Designing a minibinder against a DUF2493 protein

The target was a DUF2493 domain-containing protein from a marine sediment metagenome, and the sequence used may be just one domain of it.

Target sequence: MKVIVCGDRHWIGWAAIKRELERLPSDTVIIHGAAKGADTIAGVLGVRMGLEVRVYPAEWEQFGRAAGAIRNKWMLDARPNLVLAFHNDIRRSRGTANMIGIARKKGVEVKLFED

The site was a largely nonpolar helical surface with adjoining loops, facing a helical minibinder of 75 residues.

Starting binder: MEEFLKKLSDEEFEVYIKLLALVEKSDDEKDLKYIAEGLRSLIKKTTNKEFKKALNELLDKIYEKIKKKRKKKKQ

Structure prediction before any mutation:
């Protein structure tokens, strides 16, 4: 199973992320975009749980303001089964909103979690 | 390398996550140096070698952030 984790750059509630990752198969691969907060916590927690972690950093120097959206498309090209988004106000986050939107257009299940 | 994360207690992992978030949030070199000073003190007091490795990883992140900021100031 391949799961994208995204969300708030200020997210620190690792217990919420751990709870959702624990519900997934033991061979789950975590995919994240190297953003601060939810992405980084999911990566560190994934390693701690013994899961494979694949990181897709945005290329800000090359693509400027478009780098986040381009990176999100690259993560979708990996054919994930699920997106987990951890954010309290999705309307204030273009990156997380973009990830959710393009995932839904491709028919990928999205679960949104708030504090 | 990553194996030290598996060997942390929940309490140690909580501290690690909070410090990681603080390092990531901090962009001012003065603040980064303050965090590094605190990390070095904690490393001296900690007897758990796996937690020391985790804290040293955060120190490396701080030094990398400072290095990148100084590089961006180059004309």
């Amino acid at each position: 199973m391949k799961v994208i984790v995204c969300g708030d750059r200020h997210w620190i509630g690792w217990a919420a992320i751990k709870r959702e990752l624990e519900r997934l198969p033991s061979d789950t691969v975590i995919i994240h975009g190297a953003a601060k907060g939810a992405d980084t916590i999911a990566g560190v927690l994934g390693v701690r749980m013994g899961l494979e972690v694949r990181v897709y950093p945005a290329e800000w120097e090359q693509f400027g303001r478009a780098a986040g959206a381009i990176r999100n498309k690259w993560m979708l090209d990996a054919r994930p089964n699920l997106v987990l988004a951890f954010h309290n106000d999705i309307r204030r986050s273009r990156g997380t909103a973009n990830m959710i939107g393009i995932a839904r257009k491709k028919g990928v299940e999205v679960k949104l979690f708030e504090d | 390398m990553e194996e030290f994360l598996k060997k942390l207690s929940d309490e140690e992992f909580e501290v690690y996550i909070k410090l990681l978030a603080l390092v990531e949030k901090s962009d001012d070199e003065k603040d980064l140096k303050y965090i590094a000073e605190g990390l070095r003190s904690l490393i001296k007091k900690t007897t758990n070698k796996e937690f020391k490795k985790a804290l040293n990883e955060l120190l490396d992140k701080i030094y990398e952030k400072i290095k990148k900021k100084r590089k961006k100031k180059k004309q």

The target presented Trp14, Thr40, Ile41, Val44, Leu45 and Val47, flanked by Lys36 and Arg48. The binder covered them mainly with its second helix, helped by its first. Nothing here was measured: the structures and effects on binding are a prediction model's presumably reasonable guesses. Each mutant carried substitutions in the binder and was compared with the incumbent, the best design up to then.

The first mutant combined L5T and F13S. Leu5 had packed against target Val44, Val47 and Arg48, and Phe13 against Trp14, Val44, Leu45 and Arg48. Predicted affinity was far lower, and the starting design stayed. The model could not place the mutant reliably, probably because two small polar side chains left the nonpolar patch poorly covered.

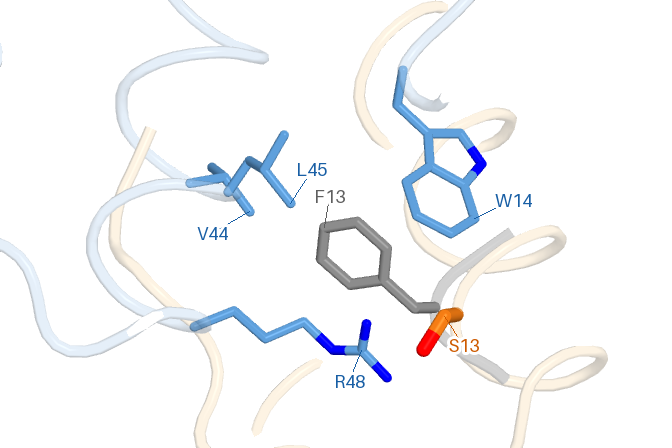
F13S overlaid on the earlier pose near target Trp14, Val44, Leu45 and Arg48, with the old side chain gray, the new one orange and target residues blue. Each close-up shows one of several predicted models, with close polar atoms joined by dashes; the text goes by what most predictions agree on, which may be fewer bonds.

K18N and A21I came next. Lys18 had no consistent target contact, and Ala21 only grazed target Ile12. This mutant had much higher predicted affinity and became the incumbent. Asn18 hydrogen-bonded to target Trp14, while Ile21 packed against Ile12, Trp14 and Ile41, plausibly filling space that alanine had left empty. The pair's contributions could not be separated here.

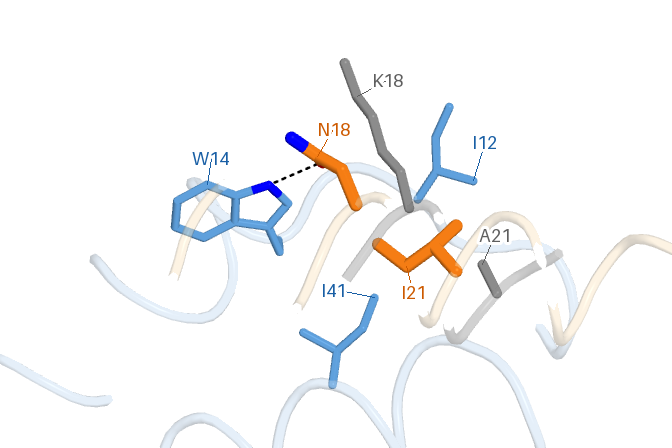
A21I and K18N beside target Ile12, Trp14 and Ile41.

L20F enlarged a residue that rested on target Thr40. Predicted affinity was higher, so the substitution was kept. Phe20 reached Val44 as well as Thr40, and binder Ile17 also gained contact with Val44. The broader ring seemed to cover this surface more completely.

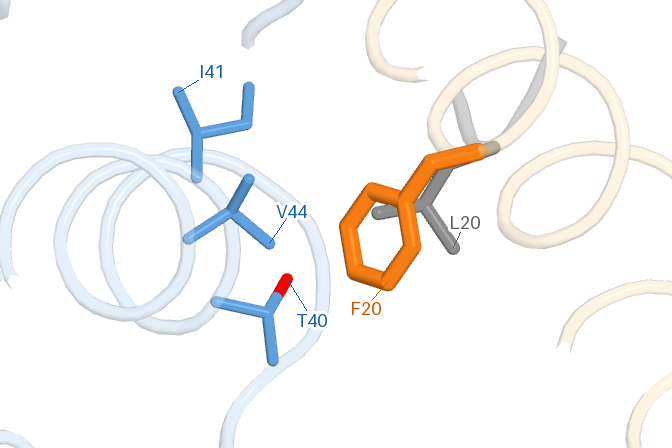
L20F beside target Thr40, Ile41 and Val44.

I21L swapped in an isomer where Ile21 touched target Ile12, Trp14 and Ile41. It lowered predicted affinity and was dropped. Leu21 kept both isoleucine contacts but missed Trp14, and binder Asp27 lost a salt bridge to target Lys36. With size unchanged, side-chain shape was the likely cause.

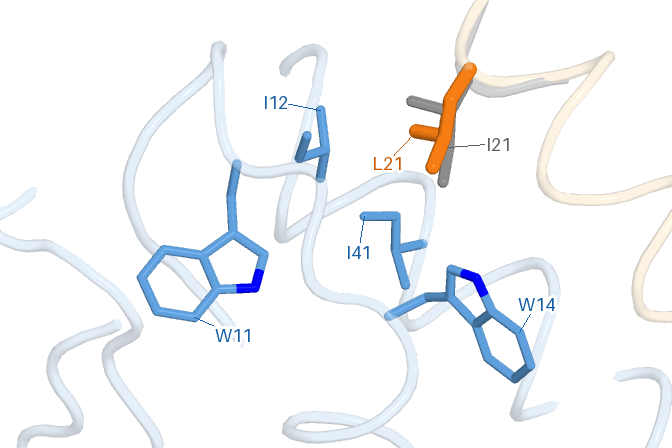
I21L beside target Ile12, Trp14 and Ile41.

I21V shortened the same residue and was paired with E24D. Glu24 had packed on target Lys36 and Thr40, hydrogen-bonding to Thr40 and the Gly37 backbone. The incumbent held, as predicted affinity came out lower. Val21 no longer reached Trp14, nor Asp24 Thr40, so the loss of one carbon may have mattered at either position.

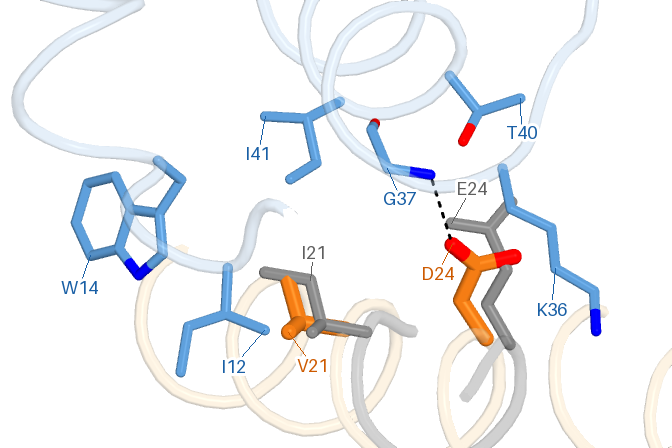
E24D and I21V near target Ile12, Trp14, Lys36, Gly37, Thr40 and Ile41.

E24W put a large ring in place of the glutamate lying against target Lys36, Gly37 and Thr40. Predicted affinity was much lower. Trp24 packed on Lys36 and Gly37 and made a backbone hydrogen bond to Lys36, but lost Thr40 and both original hydrogen bonds. Bulk apparently could not replace a well-placed carboxylate.

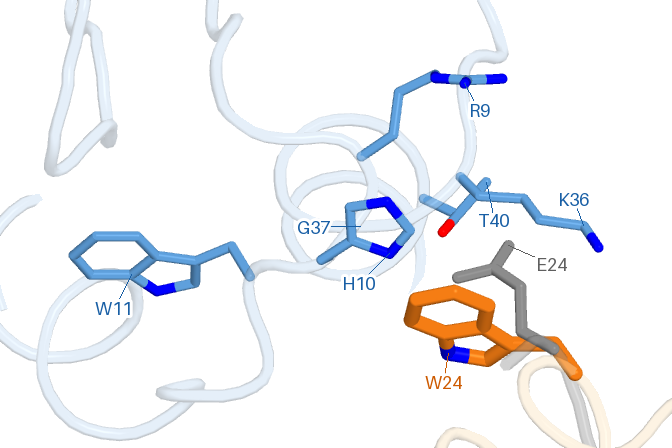
E24W beside target Lys36, Gly37 and Thr40.

E2K reversed a charge near the binder's amino terminus, where Glu2 packed on target Val47. With higher predicted affinity, this mutant took over as incumbent. Lys2 hardly met Val47, so the contacts did not explain the gain.

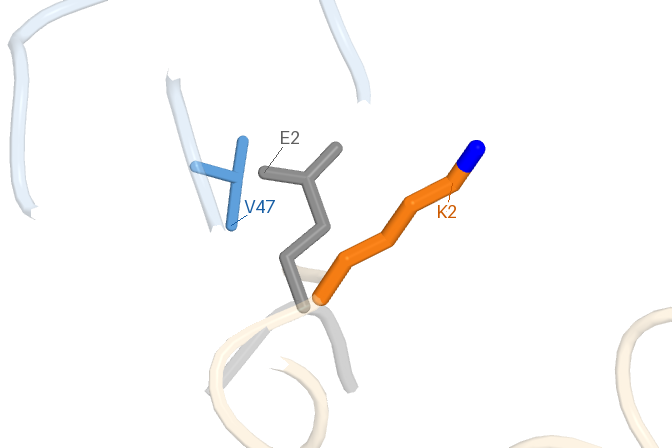
E2K beside target Val47.

L5F and L8F introduced two rings. Leu5 lay on target Val44 and Val47, and both leucines hydrogen-bonded to Arg48 through the backbone. The pair was set aside for a far lower predicted affinity. Those contacts survived and Phe5 added packing on Arg48, although binder Lys6 lost its own. The rings may have crowded the binder's fold.

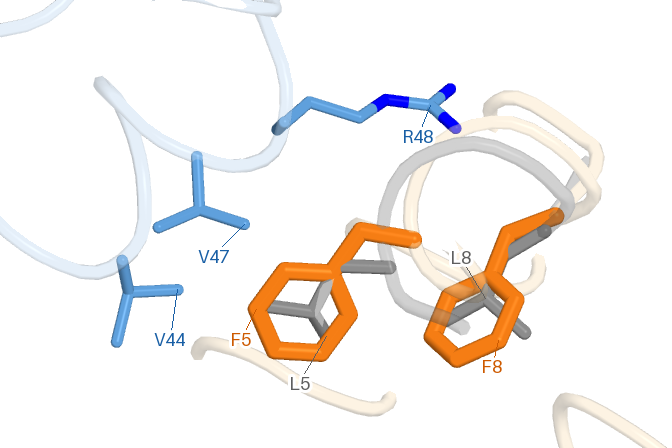
L5F and L8F near target Val44, Val47 and Arg48.

S9T added a methyl group to a loop residue that by now only brushed target Arg48. Predicted affinity was essentially unchanged, and serine stayed. Thr9 was just as peripheral, presumably leaving the methyl little to do.

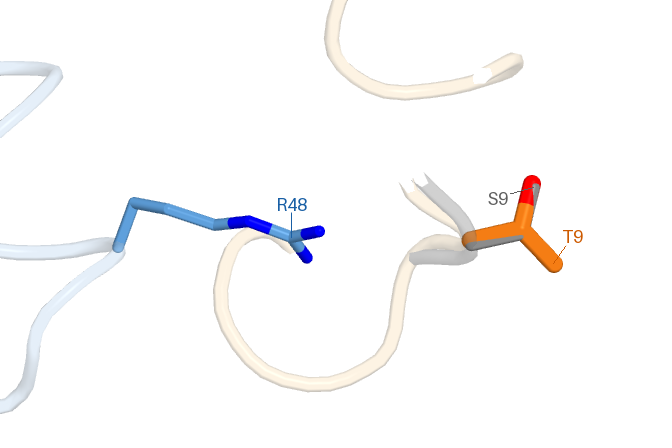
S9T beside target Arg48.

F20L and I21A restored two starting residues, removing the ring on target Thr40 and Val44 and the isoleucine on Ile12, Trp14 and Ile41. The result was a much lower predicted affinity. Leu20 still touched both partners, but Ala21 kept only Ile12, the binder shifted, and Glu24 lost its bond to target Gly37. Together the larger residues probably steadied the helix on the target.

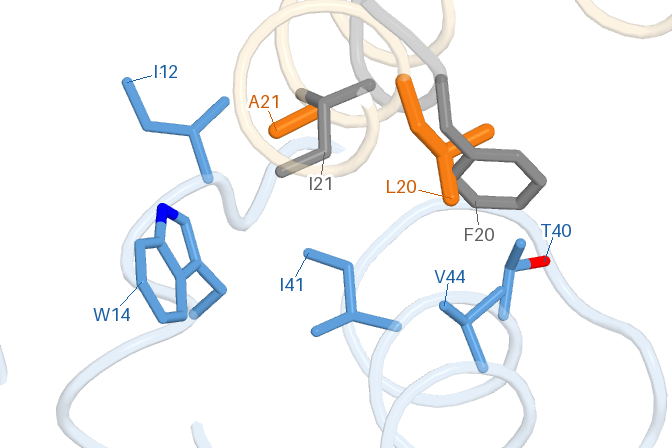
I21A and F20L near target Ile12, Trp14, Thr40, Ile41 and Val44.

E24H tested a polar ring in place of the glutamate bonded to target Gly37 and Thr40. Predicted affinity was lower. His24 made only marginal contact with Lys36, suggesting that polarity was insufficient without glutamate's geometry or charge.

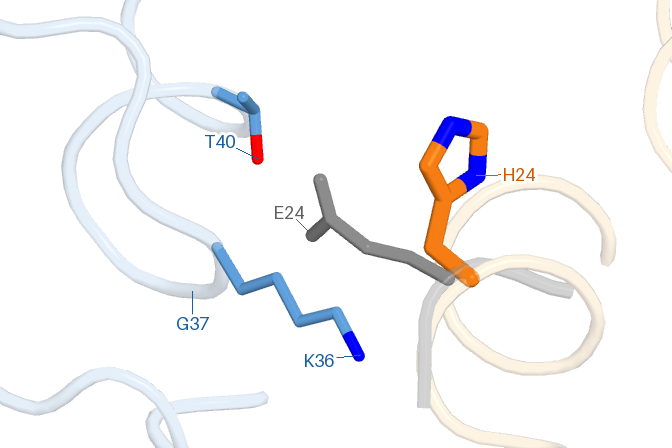
E24H beside target Lys36, Gly37 and Thr40.

F13Q replaced the ring packed against target Val44, Leu45 and Arg48 with an amide. This single substitution left predicted affinity far lower. No dependable binding arrangement emerged, which pointed to Phe13 as a nonpolar anchor.

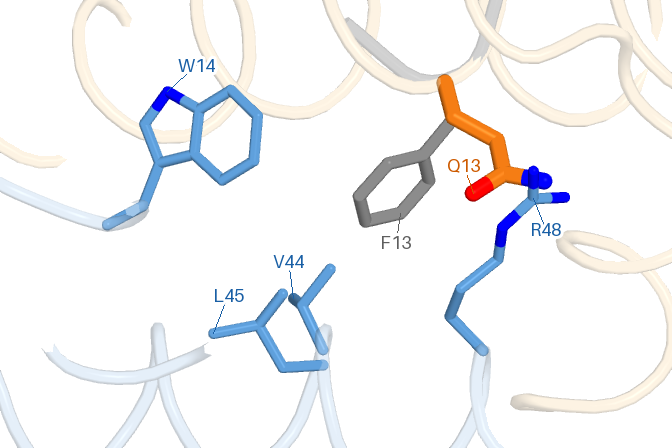
F13Q overlaid on the earlier pose near target Val44, Leu45 and Arg48.

E24D, shortening the contact to target Lys36, Gly37 and Thr40, returned alongside S41G, at a third-helix serine with no regular target contact. Lower predicted affinity followed. Asp24 made only a backbone hydrogen bond to Lys36, and binder Gly41 stayed out of contact. Aspartate again seemed too short for Thr40, though glycine could also have loosened its helix.

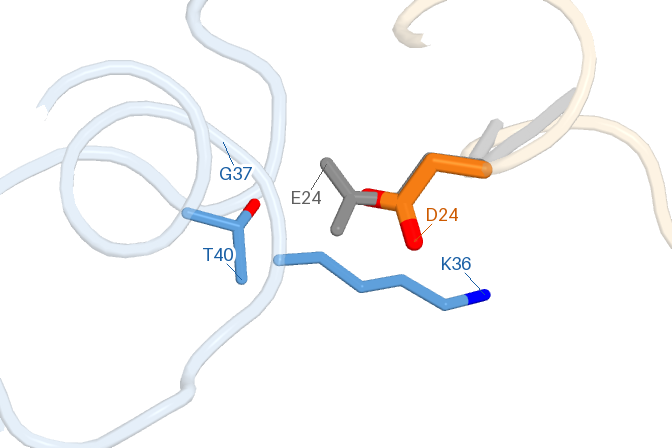
E24D beside target Lys36, Gly37 and Thr40.

K6Y and E24T altered both ends of the interface, where Lys6 packed on target Arg48 and Glu24 bonded to Gly37 and Thr40. Predicted affinity ended up far below the incumbent's. Tyr6 kept Arg48 and added target Gly50, whereas Thr24 scarcely reached Lys36. Losing glutamate's bonds probably contributed, but tyrosine's own effect was unresolved.

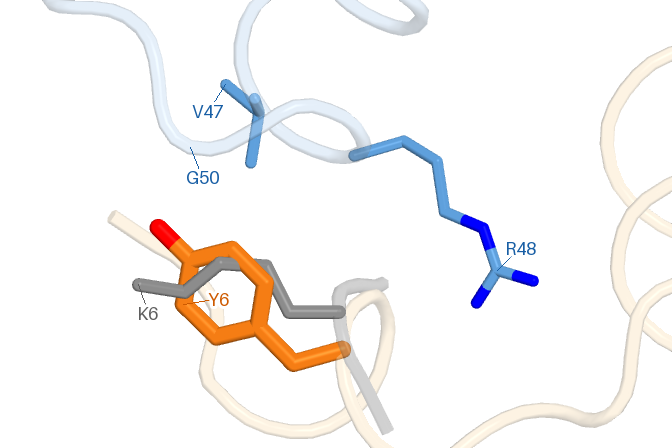
K6Y near target Val47, Arg48 and Gly50.

F13Y added a hydroxyl to the ring on target Val44, Leu45 and Arg48, while E24L removed the carboxylate at Gly37 and Thr40. Predicted affinity was again much lower, and the model found no convincing complex. Burying a hydroxyl on a nonpolar patch, leaving polar groups unpaired, or both could have been responsible.

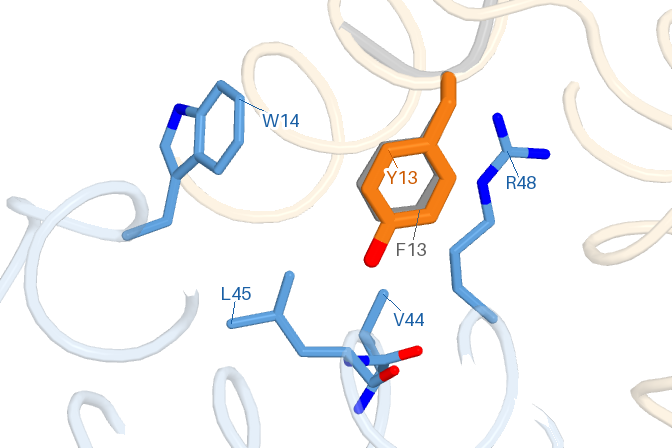
F13Y overlaid on the earlier pose near target Val44, Leu45 and Arg48.

L8H changed a loop residue whose only target contact was its backbone hydrogen bond to Arg48. The mutant had far lower predicted affinity. That bond disappeared, as did the packing of binder Lys6 on Arg48 and Tyr16 on target Val44, hinting at a disturbed loop.

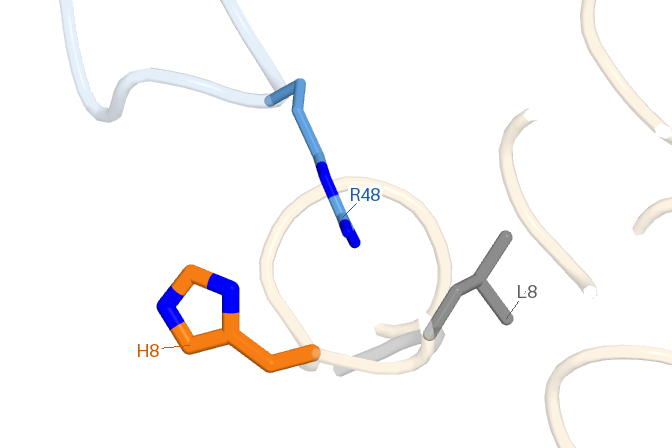
L8H beside target Arg48.

L8K placed a positive charge at the same Arg48-bonded position. It too made predicted affinity much lower, although the backbone bond survived. Since histidine, lysine and the paired phenylalanine all fared badly, leucine's side chain probably supported the binder's own packing, something the target contacts could not show.

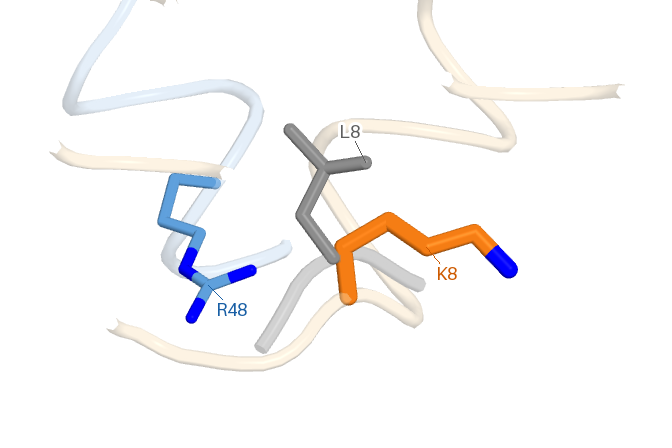
L8K beside target Arg48.

N18K and F20L reverted the asparagine bonded to target Trp14 and the ring on Thr40 and Val44. The incumbent remained, because predicted affinity was lower. Lys18 only skimmed Trp14, and Leu20 lost Val44. Given the earlier gain from L20F alone, position 20 might explain this, leaving the value of Asn18 uncertain.

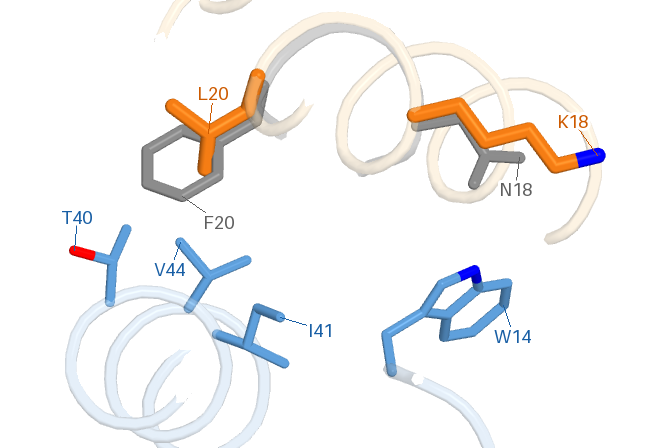
F20L and N18K near target Trp14, Thr40, Ile41 and Val44.

K25Q and A54G changed residues in the second and fourth helices, neither in steady contact with the target. Predicted affinity was higher, and both were adopted. Gln25 hydrogen-bonded to the target's Arg9 backbone and to His10, against which it also packed, while Gly54 remained out of contact. The amide's reach into this loop was the likelier reason, though neither substitution was tested alone.

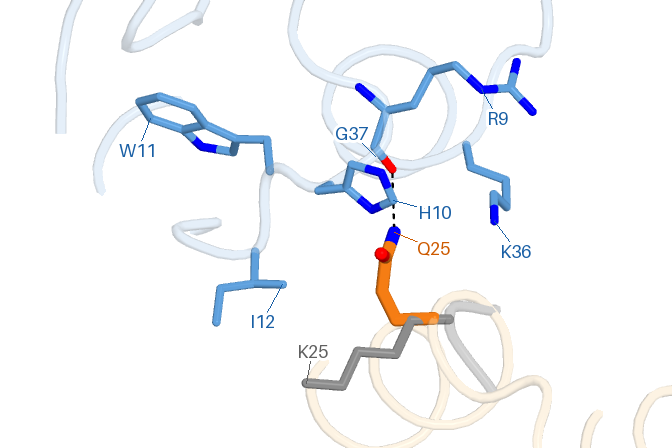
K25Q near target Arg9, His10 and Trp11.

That mutant was the best overall, carrying E2K, K18N, L20F, A21I, K25Q and A54G. Its interface was confidently modelled, and its predicted affinity was far higher than the starting design's.

Final binder: MKEFLKKLSDEEFEVYINLFILVEQSDDEKDLKYIAEGLRSLIKKTTNKEFKKGLNELLDKIYEKIKKKRKKKKQ

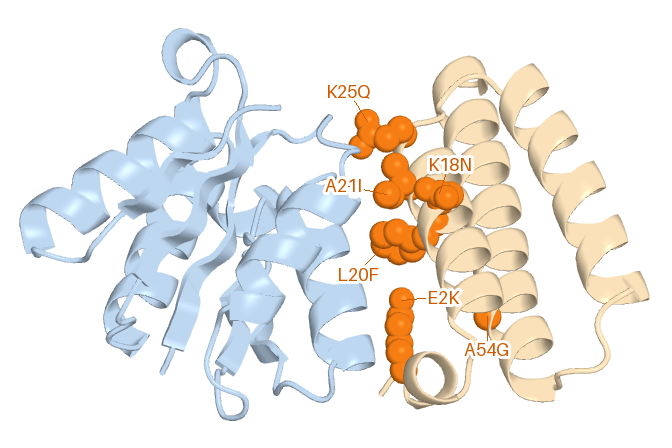
The final complex, with the target pale blue, the binder pale orange and side chains that differ from the start as orange spheres.

For this target, the predictions favored a closely fitted nonpolar center. Binder Phe13 sat on target Val44, Leu45 and Arg48, Phe20 on Thr40 and Val44, and Ile21 on Ile12, Trp14 and Ile41, with Leu5 and Ile17 completing the cover. At one edge, target Arg48 took backbone hydrogen bonds from the region of binder Leu5 and Leu8 and a salt bridge from Asp10. At the other, the predictions favored binder Glu24 for reaching target Gly37 and Thr40. They also supported amides at binder positions 18 and 25, facing target Trp14 and His10, though only in paired substitutions, and lysine at position 2 for unclear reasons. They argued against polar residues at position 13, smaller or differently branched ones at 20 and 21, and replacing Leu8 or Glu24.